# Minibinder variants against a Streptomycetaceae methyltransferase type 11 domain-containing protein

Target sequence: MPTSDAEGKDWSLDLFLRHRPDTVTDIGPGLGTYAQLMRPHHPGHWTAIEIHRPYIGRYGLRLQYDHVHHGDARTAPDALFDRDLVIAGDVLEHMPRADAVQLLQRIAAAGARHILVSLPIVPSPQGEVDGNPHEAHLHDWQPDDMDQVLAALGGTVHTRHGHTLGCWWWNR

Starting binder, 69 residues: NPAIERAIDRLRKEFLRQFSEAAQKAKAAGKTSWEDGKRWAQEVHEILQRTTARLEKAIKEIKKAQALN

Folding the sequences together gives this model.
């Protein structure tokens, strides 16, 4: 099952409740972990961007999200990123680093007010999972790498470097 | 198809209501940590499965009715 590490979820929920975003895009939602964590407390309007079509049905994403965009976030319309919050939970390690940096730049430029990122910060080789090649880890990230990428966007960032998972909340 | 979109919207709202009720029960029982979450995840899964089945049935009935008209 493609689930996020439990590490950092209470931290992420606290920031979500502080900012109370009304519009959310969740990139690579998996089973809908962030929607399940956050929407009971502040429902809002949530869009999922999911590249792996079988997950949309398997995890009931059309019931968990108000809109589901089937596609690659790297080519998704910029309008999907003009949101109070864009979540990239455990998704950026599945693409080349240059693509991840460019995607974050596009998200900020398109109008996102906040960005929530999580990704492994220890070596975590991973191939295809559940027949989904997009679960493969392409690059290891060091904690300071994402700090630097998000700092370059401007704004401010809250950082939580956990034991195995880093979490970042960027503010415009 | 507007009729299908309305069915999806209705069932999503019902799912979110049931899910919120389950979350409040877990909180009241002192099970607020995500790490206590396997039973919680099972409840969410069961609600999703039931609601998905209802949606599939509703879509099938909508399409049947539209084909007759």

The site spans helical stretches of the target (K9 to L17, Q36 to H41 and R58 to Q64) and nearby loop residues such as D66. The binder meets it with two helices. All structures and binding outcomes here come from computer prediction, not from experiment. Each mutant is made from the running best and compared with it.

## 1. A23L

Binder A23, in helix 1, rests against target P40. Leucine here is predicted to weaken binding. No reliable pose emerges, but the larger side chain may crowd the proline.

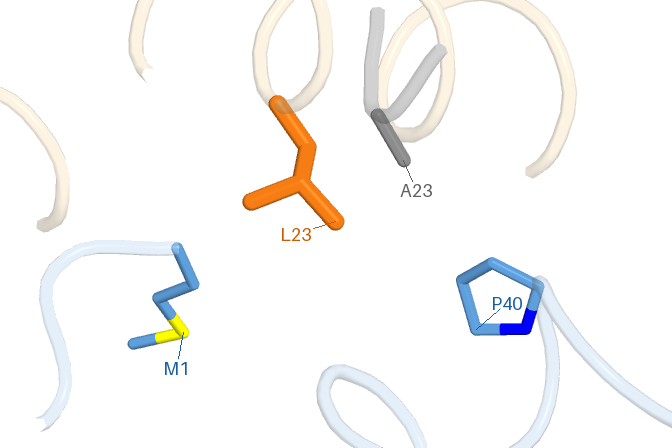
A23L near target M1 and P40, with the old side chain gray, the new one orange and target residues blue. Throughout, dashed lines are the polar contacts of just the one model drawn; a bond that most other predictions lack is treated as absent in the text.

## 2. W34F and L48W

In binder helix 2, W34 touches target A6, K9 and L37, while L48 touches target L63 and Q64. The pair is predicted to weaken binding greatly. The complex cannot be modelled with confidence, and either the smaller ring at 34 or the extra bulk at 48 could be responsible.

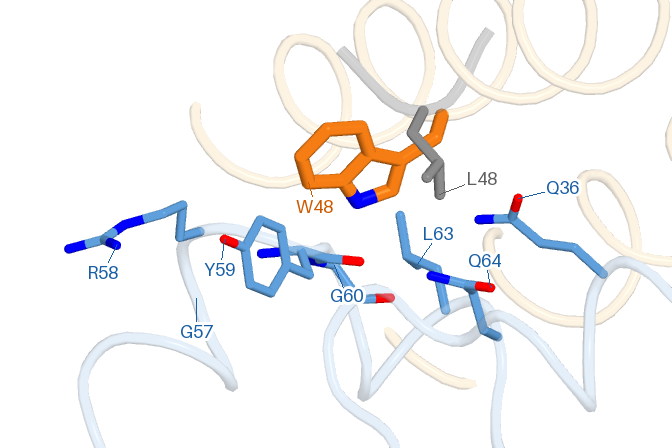
L48W with target Q36, G60, L63 and Q64.

## 3. F19S

Binder F19, in helix 1, lies against target Q36 and P40. The swap is predicted to strengthen binding greatly, and this mutant becomes the running best.

S19 keeps the contact with P40. Elsewhere, binder S20 gains a hydrogen bond to the P40 backbone, and binder E5 and I8 reach target R62 through a salt bridge and packing, respectively. Binder R12 loses its hydrogen bond to the target Y65 backbone. Removing the bulky ring probably lets helix 1 settle more closely.

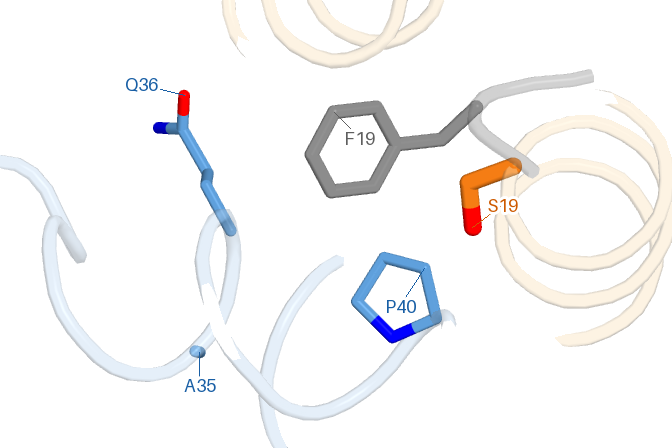
F19S with target A35, Q36 and P40.

## 4. F15V and S20K

Binder F15 leans on target Q64, and binder S20 hydrogen-bonds to the backbone of target P40. Together these helix 1 swaps are predicted to weaken binding sharply. The pose is uncertain: valine may be too short, or lysine poorly tolerated, and the two effects cannot be separated.

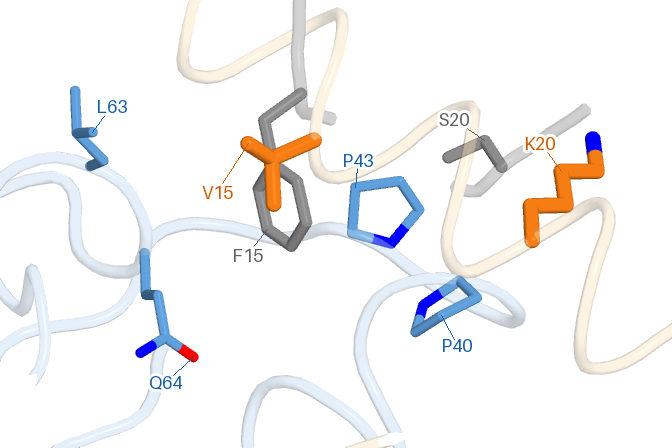
S20K and F15V with target P40, P43, L63 and Q64.

## 5. V44L and L55E

On binder helix 2, V44 contacts target Q36 and L55 contacts target L63. Predicted binding is far weaker for this mutant. L44 only grazes target Q36 and P40, while E55 still meets L63. Binder R12 trades its salt bridge with target D66 for a hydrogen bond to the target Y65 backbone. A charge against leucine is plausibly costly, though either swap may contribute.

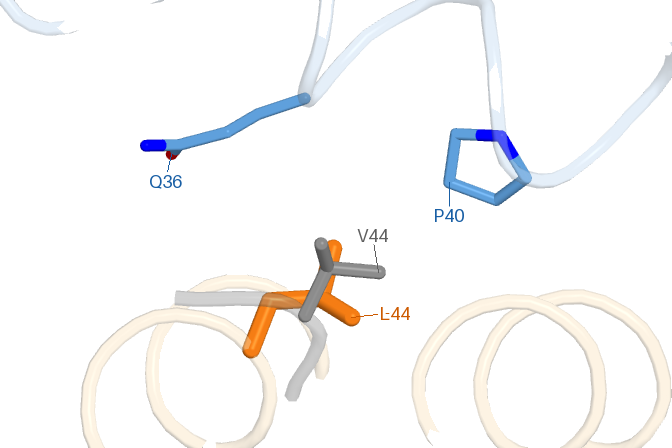
V44L with target Q36 and P40.

## 6. S20H

Binder S20 hydrogen-bonds to the target P40 backbone. Histidine is predicted to leave binding about the same, and serine stays. H20 makes the same bond, which may explain the tolerance. Binder R12 again exchanges target D66's salt bridge for the Y65 backbone, so that shift alone seems to cost little.

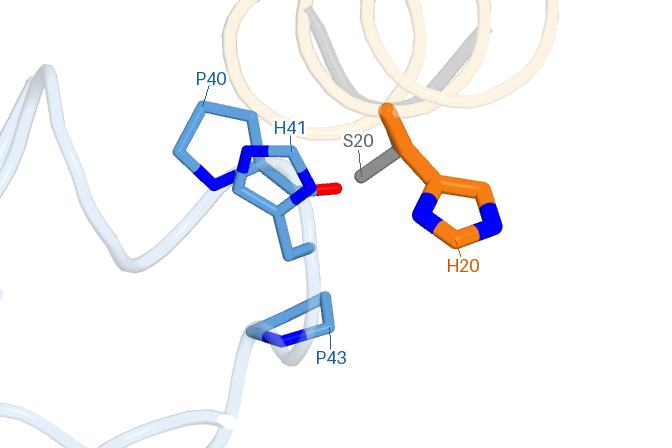
S20H with target P40, H41 and P43.

## 7. R12D

Binder R12, in helix 1, forms a salt bridge with target D66, hydrogen-bonds to the target R62 backbone and touches target L63. Aspartate is predicted to weaken binding severely. No dependable pose results. A short, negative side chain probably cannot reach these partners and may repel D66.

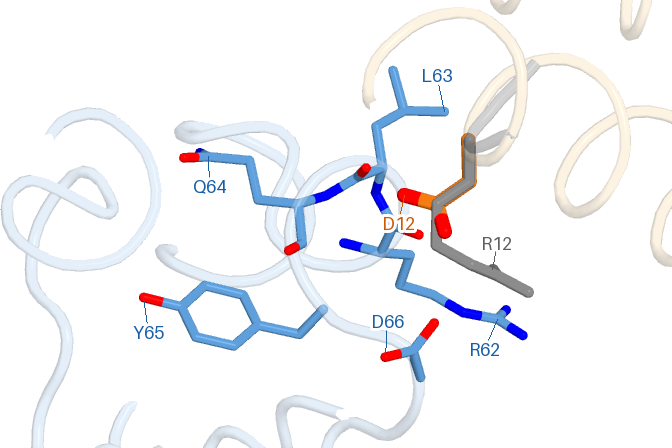
R12D, laid onto the earlier design's pose, with target R62 through D66.

## 8. L55D

Binder L55 sits against target L63. This swap is predicted to weaken binding by a wide margin. D55 has no lasting target contact, and binder S20 loses its hydrogen bond to target P40. Together with the L55E mutant, this suggests that the position needs a nonpolar side chain rather than an acid.

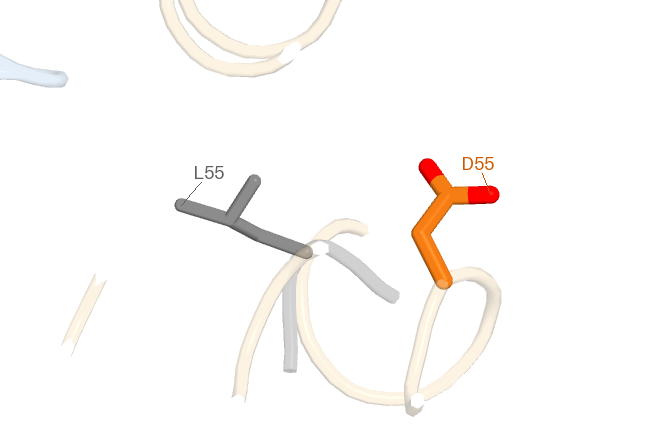
L55D, with the old binder laid onto the new pose and no target residue close enough to draw.

## 9. L48G

Binder L48 nestles against target L63 and Q64. With glycine, predicted binding weakens greatly. G48 makes no stable contact, and binder R12 swaps its target D66 salt bridge for the target Y65 backbone bond. Glycine removes hydrophobic packing and may also loosen helix 2, either of which could explain the drop.

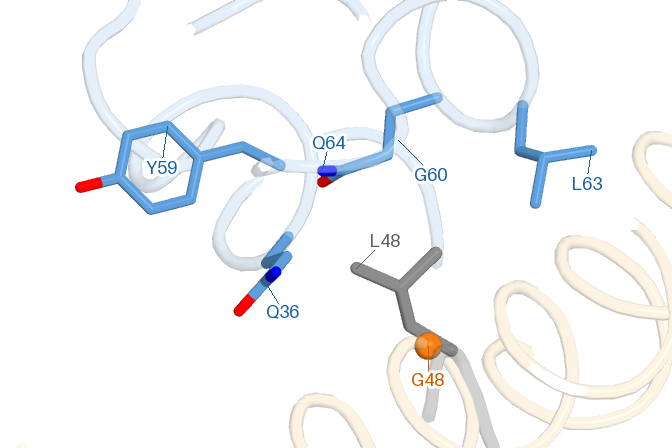
L48G with target Q36, Y59, G60, L63 and Q64.

## 10. G37K

Binder G37, in helix 2, has no consistent contact with the target. Lysine is predicted to strengthen binding, and it joins F19S in the running best.

K37 forms a salt bridge with target D10 and lies against target L13. Binder H45 gains a hydrogen bond to target Q36, while binder W34 leaves target A6. Lysine likely suits this spot because it offers a charged tip to the acid and a hydrocarbon stem to the leucine. It may also steady the helix.

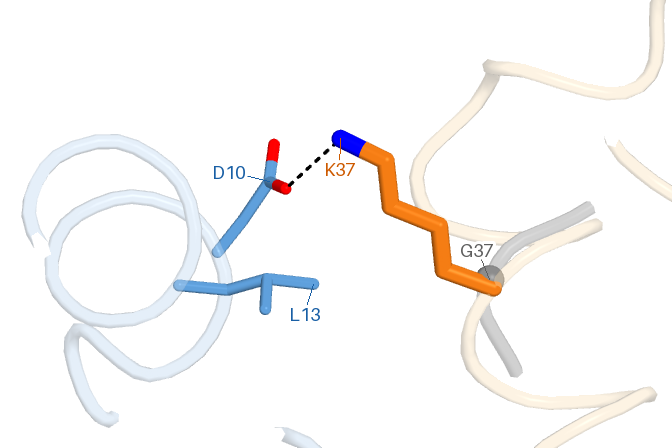
G37K with target D10 and L13.

## 11. W34R and E35N

Binder W34 now touches target K9, D10 and L37, while its neighbour E35 has no regular partner on the target. The two swaps are predicted to weaken binding heavily. The binder cannot be placed reliably. Losing the broad ring and adding positive charge near target K9 is a plausible cause, although E35N may share the blame.

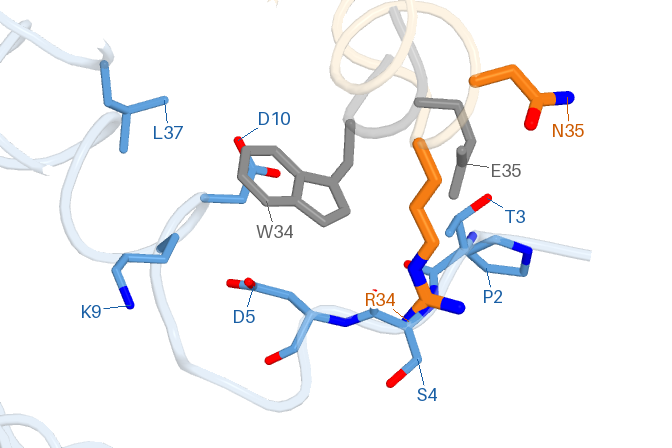
W34R and E35N, laid onto the earlier design's pose, with target K9, D10 and L37.

## 12. I8D and A23F

In binder helix 1, I8 contacts target R62 and A23 contacts target P40. Binding is predicted to weaken greatly.

D8 forms a salt bridge with R62, and F23 covers target P40 and H41. However, binder E5 loses its own salt bridge to R62, and binder R12 and S20 lose their hydrogen bonds to the target backbone. Bulk at 23 may displace the helix, consistent with A23L, or D8 may compete with E5.

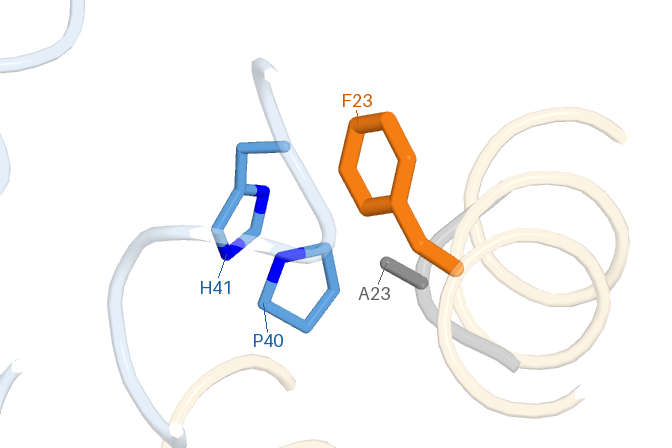
A23F with target P40 and H41.

## 13. S20H

Binder S20 still hydrogen-bonds to the target P40 backbone, now in a design carrying G37K. Predicted binding is essentially unchanged with histidine, and the swap is not kept. H20 preserves the bond, so either side chain appears to serve.

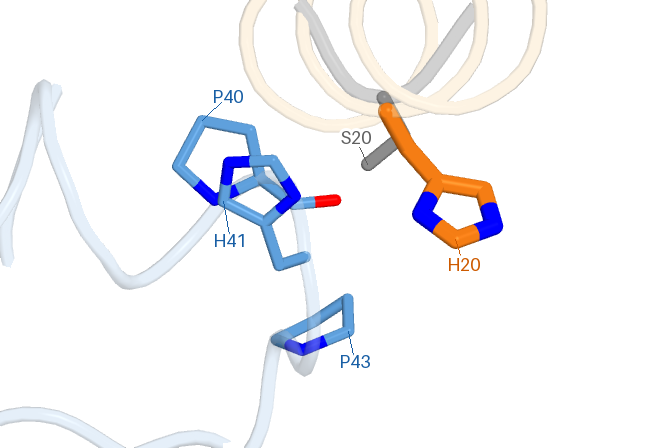
S20H beside target P40, H41 and P43.

## 14. W40Y

Binder W40, in helix 2, lies across target L37, P40 and H41. Tyrosine makes little difference to predicted binding, so the running best stands. Y40 retains P40 and H41 but loses L37, suggesting that this last contact adds little.

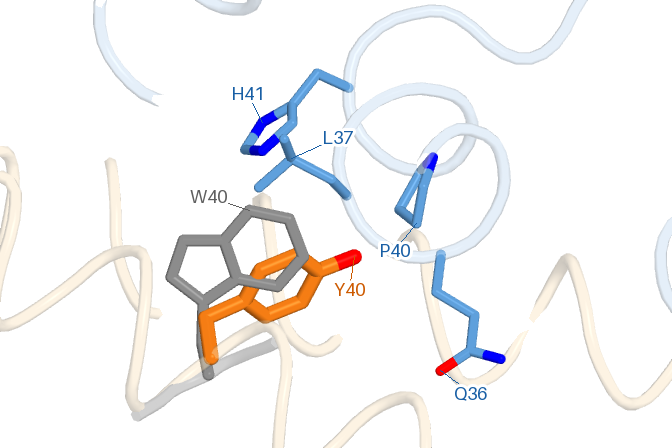
W40Y with target Q36, L37, P40 and H41.

## 15. K38Q

Binder K38, in helix 2, makes no sustained target contact. Glutamine is predicted to leave binding much as it is, and is not carried forward. Q38 just brushes target M1, and binder W34 loses contact with target L37. Position 38 is probably peripheral to the interface.

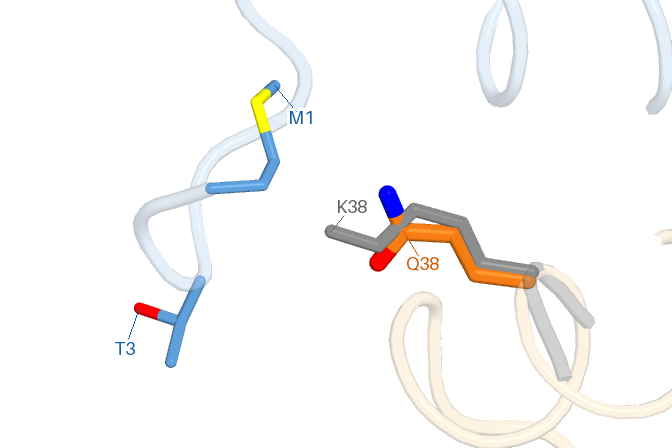
K38Q with target M1 and T3.

## 16. W40V and T52I

In binder helix 2, W40 contacts target L37, P40 and H41, while T52 only skims target L63. The pair is predicted to strengthen binding, and both swaps enter the running best.

V40 touches P40 and H41 lightly, and I52 rests on target G60. Binder W34, K37 and A41 gain packing against target L13, L17 and L37, respectively. The salt bridges to target D10 and D66 disappear, as does binder S20's hydrogen bond. A smaller residue at 40 may let helix 2 sit closer, and isoleucine adds nonpolar surface, but neither swap is tested alone.

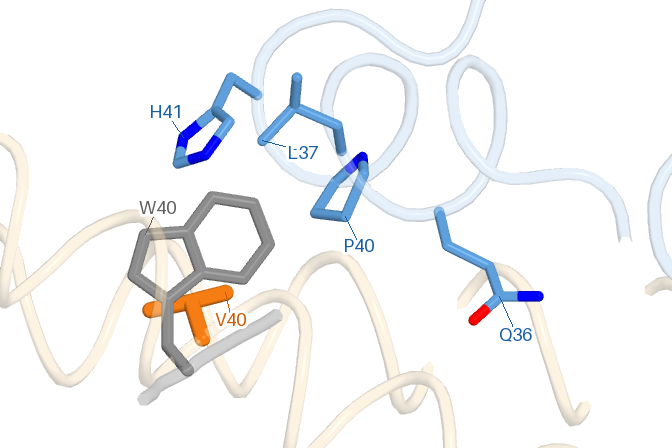
W40V with target Q36, L37, P40 and H41.

## The resulting design

The overall best carries F19S, G37K, W40V and T52I. It is predicted to bind far more strongly than the start, with a confidently modelled interface.

Final binder: NPAIERAIDRLRKEFLRQSSEAAQKAKAAGKTSWEDKKRVAQEVHEILQRTIARLEKAIKEIKKAQALN

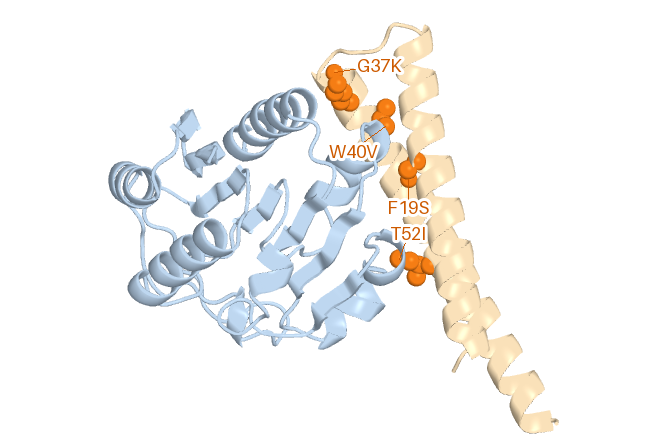
The whole final complex, with the target pale blue, the binder pale orange and side chains that differ from the start as orange spheres.

## What this target wants

On binder helix 1, the predictions favor arginine at 12, facing target R62, L63 and D66, and small side chains beside target P40: serine at 19 and alanine at 23. Position 20 accepts serine or histidine. Binder E5 and I8 engage target R62, and binder F15 covers target Q64.

On helix 2, they favor lysine at 37, reaching toward target L13, and leucines at 48 and 55 against target L63. Tryptophan at 34, valines at 40 and 44, and isoleucine at 52 also appear favorable, though that evidence comes from paired swaps.

The predictions argue against bulk at binder positions 19 and 23, acids at 12 and 55, and glycine at 48. They appear to reward close packing along both helices more than any single salt bridge.